Engineer: The target is the bacterial addiction module toxin RelE: MMKTMKKLVWIGDALKQLKQFPEEIKDSIGYALHQVQEGKVPRNAKPLKGLRPAVMEIVSDYDTNTYRTVYTVKIAEVVYVLHCFQKKSKRGIKTPKQEVELIKQRLREAEILSQNKR

The starting binder is this nanobody: QVQLVESGGGLVQAGGSLRLSCAASGLTSSITMTAWFRRAPGKEREFVAAIYRASGLTYYADSVKGRFTISRDHAKNTVSLQMNSLRPEDTAVYYCAAIADHLGTVGTRPEDYDYWGQGTRVTVSA

Here is the predicted structure of the unmutated complex.
């Protein structure tokens, strides 16, 4: 049975940032995003606190570093990838305020893009 | 810039097994994903299986899941497709394909792939 796949749209420099990650992390994120396009929730994805339920993050570990990929859920059959960043291991639990503010800005951009459909 | 050469095709009876190989040469370090596609007589190319070069993660078409296994050999720059429990409907020309510098999801459409081999014929007799 043919499955409808959601489209991926990269906001800002999210794709450029992803390209700088280690190859194994890029593979893991790509695989997870494919599952999101199929309408699934990857095992390594969780809601981003403060932006639930509209925004999810994929958490990927490699060596001693943690990488985050933040995407939208259920905006007009499109997955918007808002931000990709490496989290410093010193405070491995919380997303820094600077990253959260960028994510909020890009979420607004994604919402506007989805409303411009005709 | 990347050349792909398939081998291992042939004639096999239904229920049998066959192993295909795809040898890559050129700028092989730029490859991020290798896949197998197949084209049955009178049909369009269809996705069979893919493997990520760095991680070794695999993805399969539903029609072959559990019967086919894609794998890689780092030392030989080869990707293999082990085909078990073959059926007459598996008869096709099998193509190896590769993506360079792809940073997205699994490429399941022929237009997602940059490089293609010439194909190797697999015939499964009843």
């Amino acid at each position: 049975m043919m499955k409808t796949m959601k489209k991926l749209v990269w906001i800002g420099d999210a794709l450029k940032q992803l390209k700088q990650f280690p190859e194994e992390i890029k593979d893991s994120i790509g695989y997870a995003l494919h599952q999101v396009q199929e309408g699934k929730v990857p095992r390594n994805a969780k809601p981003l606190k403060g932006l639930r339920p509209a925004v999810m993050e994929i958490v990927s570990d490699y060596d001693t570093n943690t990488y985050r990929t933040v995407y939208t859920v259920k905006i007009a059959e499109v997955v918007y990838v808002l931000h990709c960043f490496q989290k410093k291991s010193k405070r491995g639990i919380k997303t820094p305020k600077q990253e959260v503010e960028l994510i909020k800005q890009r979420l607004r951009e994604a919402e506007i893009l989805s409303q411009n459909k005709r | 810039q990347v050349q792909l050469v398939e081998s291992g095709g042939g004639l096999v009876q239904a229920g049998g097994s066959l192993r295909l190989s795809c040898a890559a040469s050129g700028l092989t370090s730029s490859i991020t994903m290798t896949a197998w596609f197949r084209r049955a007589p009178g049909k369009e190319r269809e996705f069979v299986a893919a493997i990520y070069r760095a991680s070794g993660l695999t993805y399969y078409a539903d029609s072959v899941k559990g019967r086919f296994t894609i794998s890689r050999d780092h030392a030989k720059n080869t990707v293999s497709l082990q085909m078990n429990s073959l059926r007459p409907e598996d008869t096709a020309v099998y193509y190896c394909a590769a993506i360079a510098d792809h940073l997205g999801t699994v490429g399941t459409r022929p237009e997602d792939y940059d490089y293609w081999g010439q194909g190797t014929r697999v015939t499964v007799s009843a």

How does it sit on the target?

Analyst: All structures and binding outcomes here are computed predictions, with nothing measured in an assay. Numbering runs sequentially along each chain, without an antibody scheme.

The nanobody lies against a mostly helical surface. In its CDR2 loop, Tyr52 and Leu57 rest on the target's Asp27 and Tyr31, Ala54 and Ser55 hydrogen-bond to Asp27, and Tyr59 bonds to His34 and Glu38. In CDR3, Leu103 meets the target's Lys19 and Lys26, while Thr105 and Val106 gather around His34.

Engineer: The first step is Y52N. The binder's tyrosine lies against target Asp27 and Tyr31 and hydrogen-bonds to the Tyr31 backbone. What happens?

Analyst: Predicted affinity falls, and the variant has no reliable placement. Asparagine can still form hydrogen bonds, but it probably lacks the reach and broad surface of the ring.

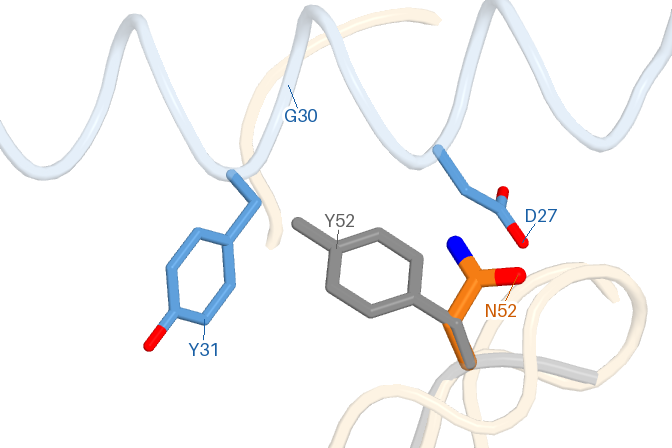
Y52N laid onto the earlier pose near target Asp27, Gly30 and Tyr31, with the old side chain gray, the new one orange and target residues blue. Here and below, any dashes link polar atoms that lie close in one sampled model; some don't hold up in repeat predictions, and the text doesn't count them.

Engineer: What about T105N in CDR3? The threonine touches target Leu33, His34 and Gln37, with a hydrogen bond to Gln37.

Analyst: It underperforms the start in silico, and its pose is uncertain. Asparagine stays polar but gives up threonine's methyl group and compact branching, which may matter beside Leu33.

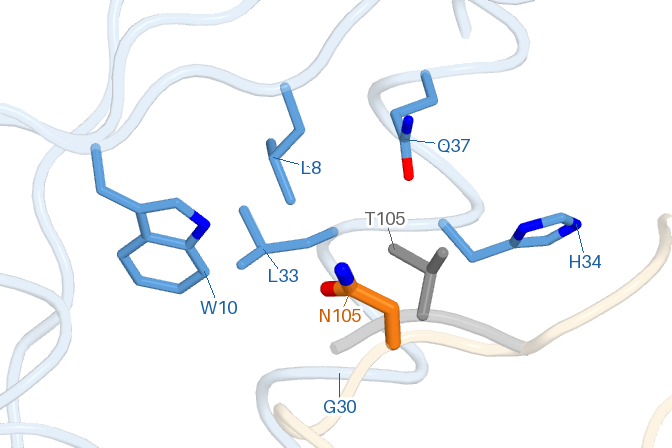
T105N among target residues including Leu33, His34 and Gln37.

Engineer: The binder's Ser55 hydrogen-bonds to target Asp27 through both backbone and side chain. How does S55K fare?

Analyst: It is predicted to bind worse, with no dependable pose. A positive charge near aspartate looks attractive, but lysine may be too long for a turn that approaches the target so closely.

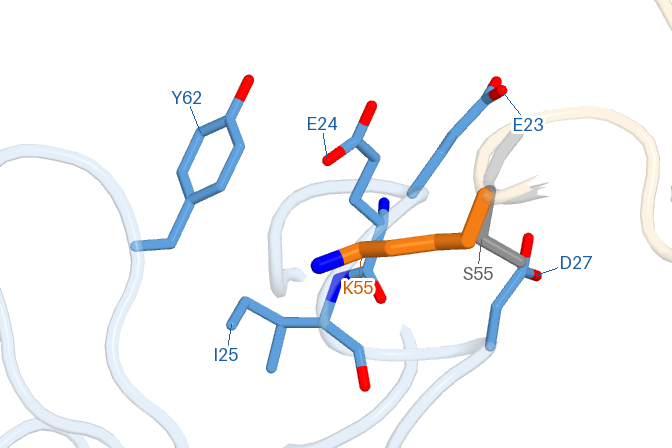
S55K laid onto the earlier pose, near target Glu23, Glu24 and Asp27.

Engineer: And T58A, where the CDR2 threonine only grazes target Tyr31?

Analyst: Predicted affinity rises, and this becomes the best design so far. Alanine makes the same marginal contact, so the contacts do not explain the gain. T58A is carried forward.

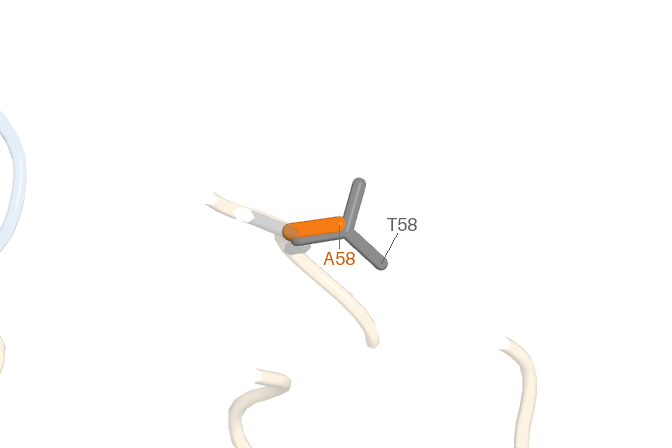
T58A, with no target residue close enough to be drawn.

Engineer: On that background, the binder's Thr105 still hydrogen-bonds to target Gln37. What does T105V do?

Analyst: The swap is expected to reduce affinity, and the binding geometry becomes unclear. Valine has nearly the same shape but no hydroxyl. Together with the asparagine result, this suggests that the site favors threonine's combination of shape and hydrogen bonding.

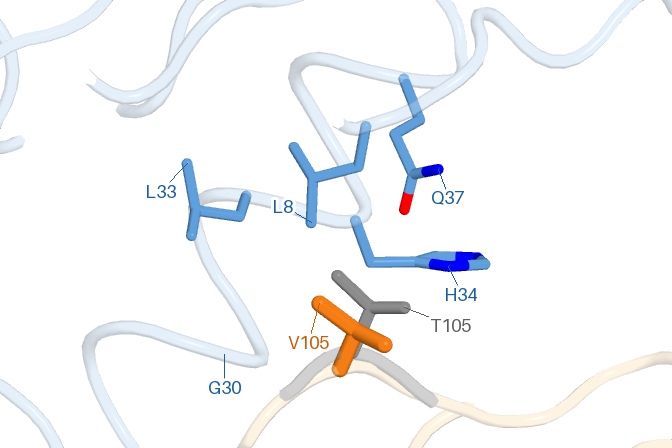
T105V beside target Leu8, Leu33, His34 and Gln37.

Engineer: Next is A54L, at a CDR2 alanine that rests against target Glu23.

Analyst: It is far inferior by the score to the best design so far. No trustworthy pose emerges, but a bulky hydrocarbon plausibly crowds this acidic patch while offering its charges no partner.

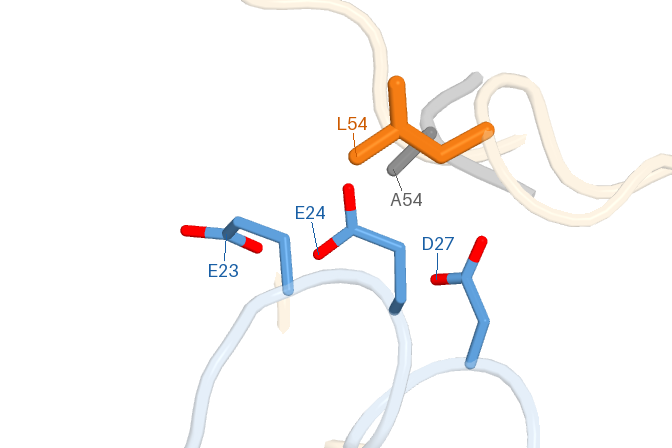
A54L facing target Glu23, Glu24 and Asp27.

Engineer: Back to the binder's Tyr52, lying on target Asp27 and Tyr31. What about Y52R?

Analyst: Predicted affinity falls steeply, and the nanobody cannot be placed with confidence. Arginine could in principle pair with Asp27, but its flexible, charged chain is probably a poor substitute for an aromatic ring against the helix.

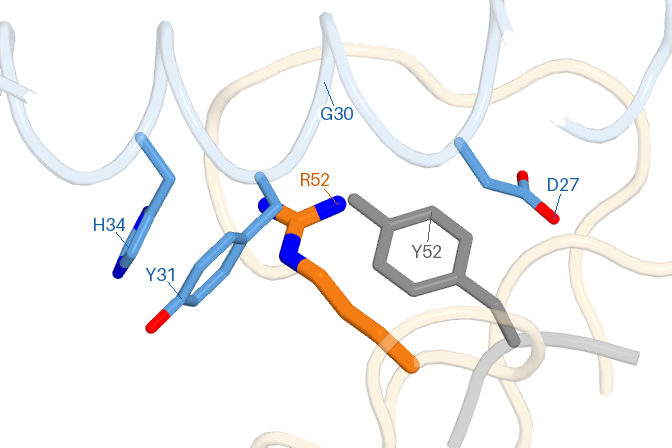
Y52R with target Asp27, Gly30, Tyr31 and His34.

Engineer: Leu57 in CDR2 also leans on target Asp27 and Tyr31. How does L57H compare?

Analyst: It underperforms by a wide margin in silico, leaving its contacts undetermined. Histidine is flatter and more polar than leucine, so it likely makes a poorer hydrophobic partner for Tyr31.

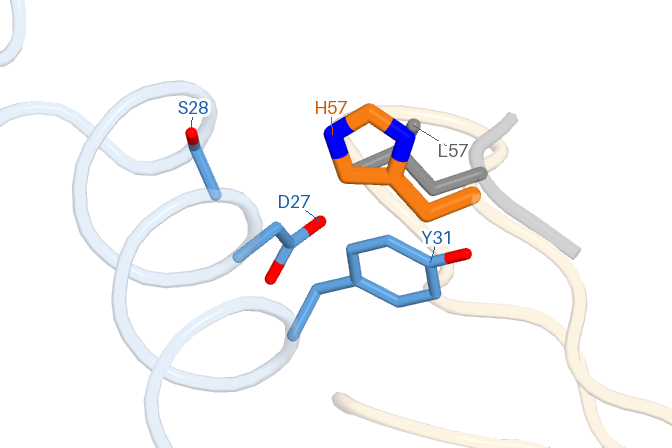
L57H next to target Asp27, Ser28 and Tyr31.

Engineer: A54R puts a positive charge where the binder's alanine touches target Glu23. What is the result?

Analyst: It is predicted to bind far worse, without a settled pose. Both leucine and arginine do badly here despite their different chemistry, which points to size as the likely problem.

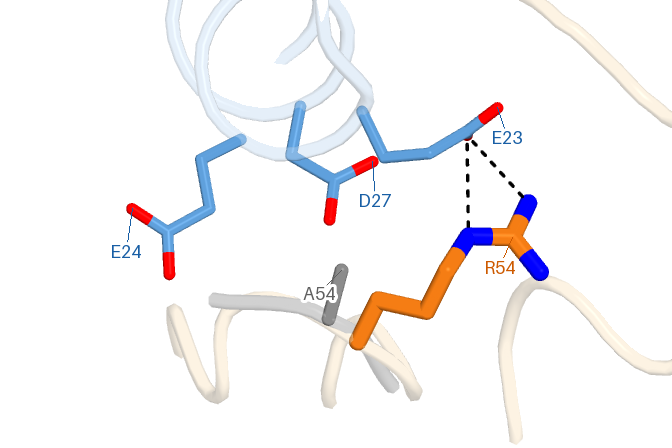
A54R near target Glu23, Glu24 and Asp27.

Engineer: In CDR3, Val106 sits against target His34. What comes of V106W?

Analyst: A large drop in predicted affinity, and no clear arrangement of the complex. Tryptophan can stack with histidine, but there is probably too little room for it where valine fits.

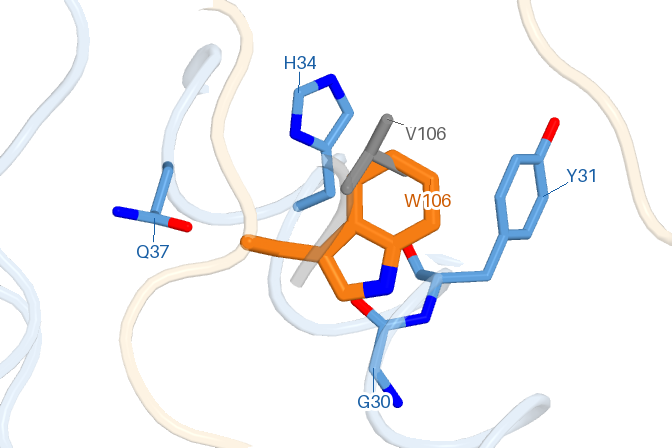
V106W alongside target Gly30, Tyr31, His34 and Gln37.

Engineer: Gly104, in the same loop, just brushes target Gly30. What does G104R do?

Analyst: It outperforms the T58A design in silico and is kept as the best design so far. The arginine forms salt bridges with target Glu23 and Asp27, hydrogen-bonds to the Glu23 backbone and lies along Lys26. From this position it apparently has room to reach the acidic patch, and those attractions seem to outweigh the nearby like charge of Lys26.

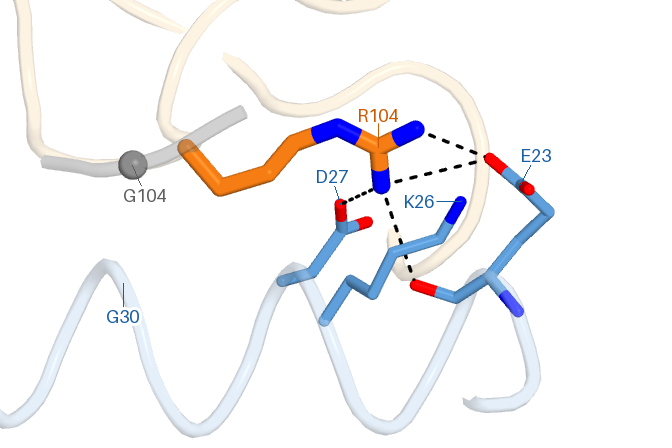
G104R with target Glu23, Lys26, Asp27 and Gly30.

Engineer: The next step combines S55R, L57V, Y59F and L103R. Beforehand, Ser55 bonds to target Asp27, Leu57 touches Asp27 and Tyr31, Tyr59 touches Tyr31 and His34 and bonds to Glu38, and Leu103 rests on Leu15.

Analyst: The combination is expected to reduce affinity greatly, and it yields no credible pose. Crowding at 55, less packing at 57, a missing hydroxyl at 59 or a charge beside target Leu15 could each contribute, but no single swap can be blamed.

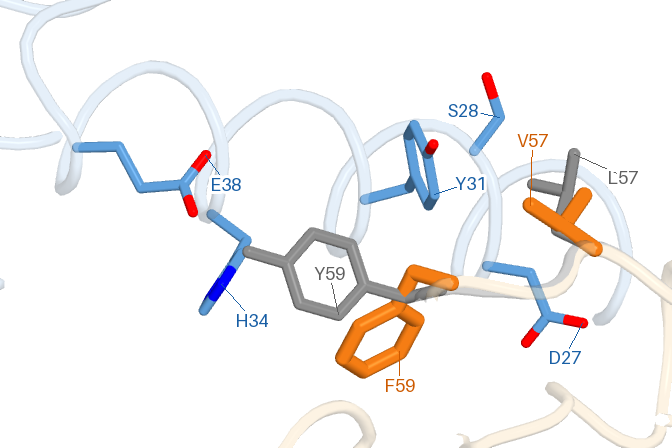
Y59F and L57V laid onto the earlier pose, near target Asp27, Tyr31, His34 and Glu38.

Engineer: What about Y52F alone? The binder's tyrosine still contacts target Asp27 and Tyr31 and bonds to the Tyr31 backbone.

Analyst: It is inferior by the score, though the pose stays well defined. Phenylalanine keeps the packing but cannot make that hydrogen bond. Elsewhere, the binder's Arg104 loses its bond to the target's Glu23 backbone, while Ala54 gains one to Asp27, and Thr105 bonds to Gln37 and touches Leu33. The ring seems enough to hold the pose, with the hydroxyl helping in this background.

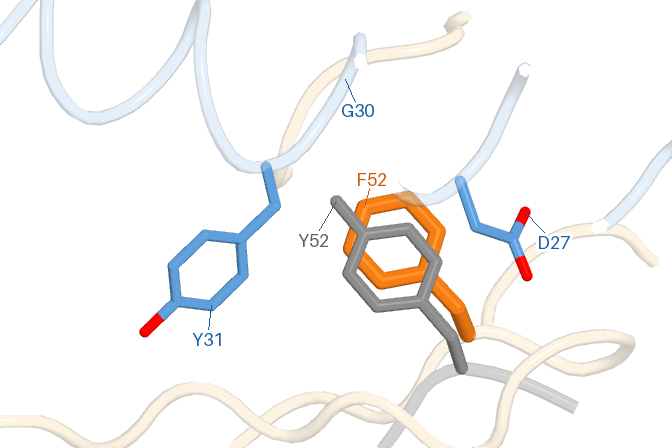
Y52F against target Asp27, Gly30 and Tyr31.

Engineer: And L103I, where the CDR3 leucine touches target Leu15?

Analyst: Predicted affinity is essentially unchanged, so leucine stays. Isoleucine reaches Leu15 too, suggesting that this hydrophobic contact tolerates either branching pattern.

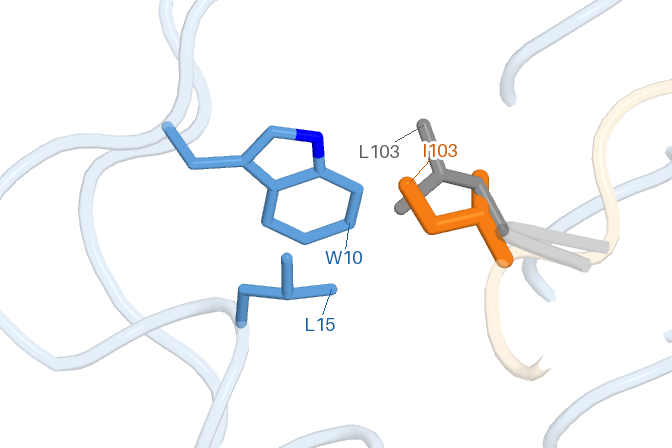
L103I near target Trp10 and Leu15.

Engineer: Now T32S, Y52F, S55A and R104G together. Thr32 in CDR1 has no persistent target contact. Tyr52 lies on target Asp27 and Tyr31, Ser55 bonds to Asp27, and Arg104 pairs with Glu23 and Asp27.

Analyst: This variant is predicted to bind better and becomes the best design so far, with all four swaps kept. Ser32 skims target Asp27, and Phe52 covers Gly30 as well as Asp27 and Tyr31. Ala55 retains the backbone bond to Asp27. Gly104 gives up the salt bridges and sits lightly against a hydrophobic patch that includes target Trp10, Leu15 and Leu33.

Elsewhere, the binder's Asp101 gains a salt bridge to target Lys19, Ala54 touches Glu24 and bonds to Asp27, and Tyr59 leaves Tyr31. Smaller side chains may let the loops settle differently, but no swap can take the credit. Y52F alone lowers predicted affinity and G104R alone raises it, so their effects may depend on their neighbors.

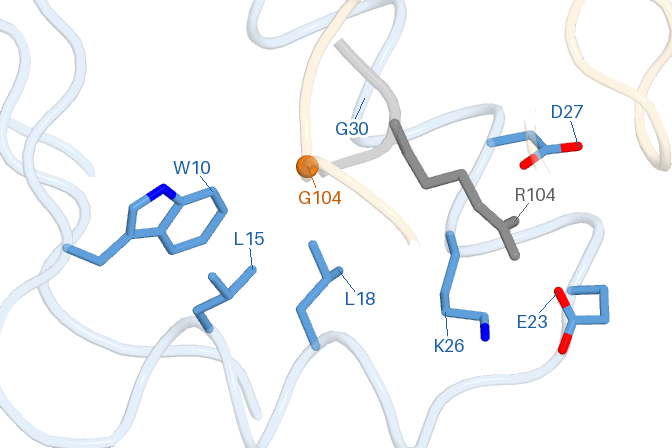
R104G amid target residues including Trp10, Leu15, Glu23 and Asp27.

Engineer: From there, take A55S, T105V, V106I and D112S. Ala55 bonds through its backbone to target Asp27, Thr105 touches Leu8 and bonds to Gln37, and Val106 meets His34. Asp112 in CDR3 has no regular partner on the target.

Analyst: Predicted affinity falls sharply, and the placement is unreliable. Losing the Thr105 hydroxyl is a plausible contributor, since T105V also underperforms alone, but this step cannot separate the four effects.

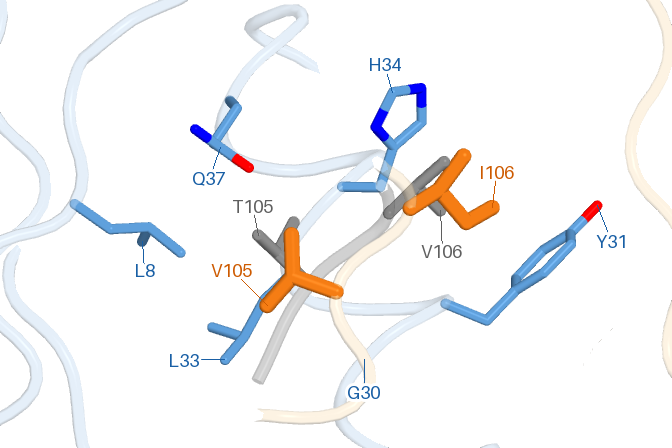
T105V and V106I near target Leu8, Leu33, His34 and Gln37.

Engineer: What about D101F? That CDR3 aspartate lies against target Lys19 in a salt bridge.

Analyst: It underperforms the best design so far in silico. Phenylalanine finds no lasting contact with the target, so the swap probably removes a useful charge pair and supplies nothing in return.

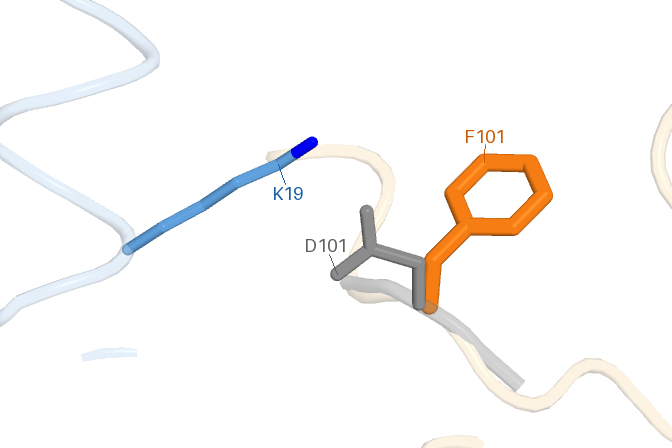
D101F with target Lys19.

Engineer: Which design ranks highest overall?

Analyst: The one carrying T32S, Y52F, S55A and T58A, with glycine at 104 as in the start. It is predicted to bind far better than the starting design, and its modelled interface is confident. Its sequence is: QVQLVESGGGLVQAGGSLRLSCAASGLTSSISMTAWFRRAPGKEREFVAAIFRAAGLAYYADSVKGRFTISRDHAKNTVSLQMNSLRPEDTAVYYCAAIADHLGTVGTRPEDYDYWGQGTRVTVSA

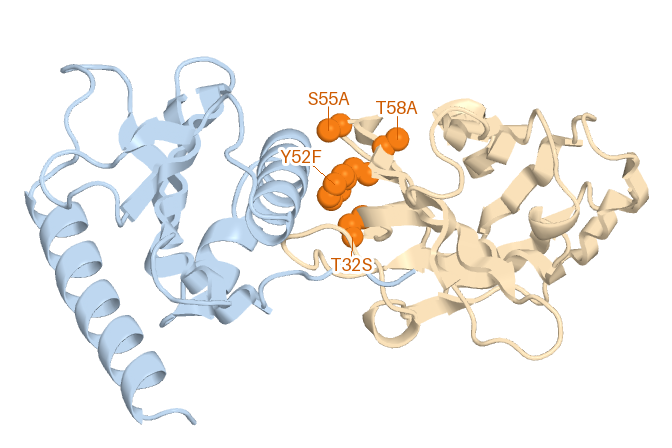
The whole final complex, with the target pale blue, the binder pale orange and the side chains that differ from the start as orange spheres.

Engineer: So what does this target want from a binder?

Analyst: The predictions favor a compact CDR2 fitted around the target's Asp27 and Tyr31. That means an aromatic ring at binder position 52, leucine at 57, and small residues at 54 and 55 whose backbones can bond to Asp27. Alanine is preferred to threonine at 58, for no evident reason. In the final model, the binder's Tyr59 hydrogen-bonds to target Lys3, His34 and Glu38, and framework Asp62 pairs with Lys3, though neither role is isolated by a swap.

In CDR3, they favor aspartate at 101 for target Lys19, threonine at 105 for Gln37, and a modest hydrophobic side chain such as valine at 106 for His34. The binder's His102 adds modelled bonds to target Asp27 and the Lys26 backbone. Position 103 accepts leucine or isoleucine, and 104 can be arginine or glycine, depending on the accompanying swaps.

They disfavor bulk at 54, 55 and 106, losing the ring at 52, histidine at 57, asparagine or valine at 105, and removing the charge at 101. The acidic patch is no general invitation to add positive residues: they lower predicted affinity at 52, 54 and 55, and raise it only at 104, where the side chain appears to have room.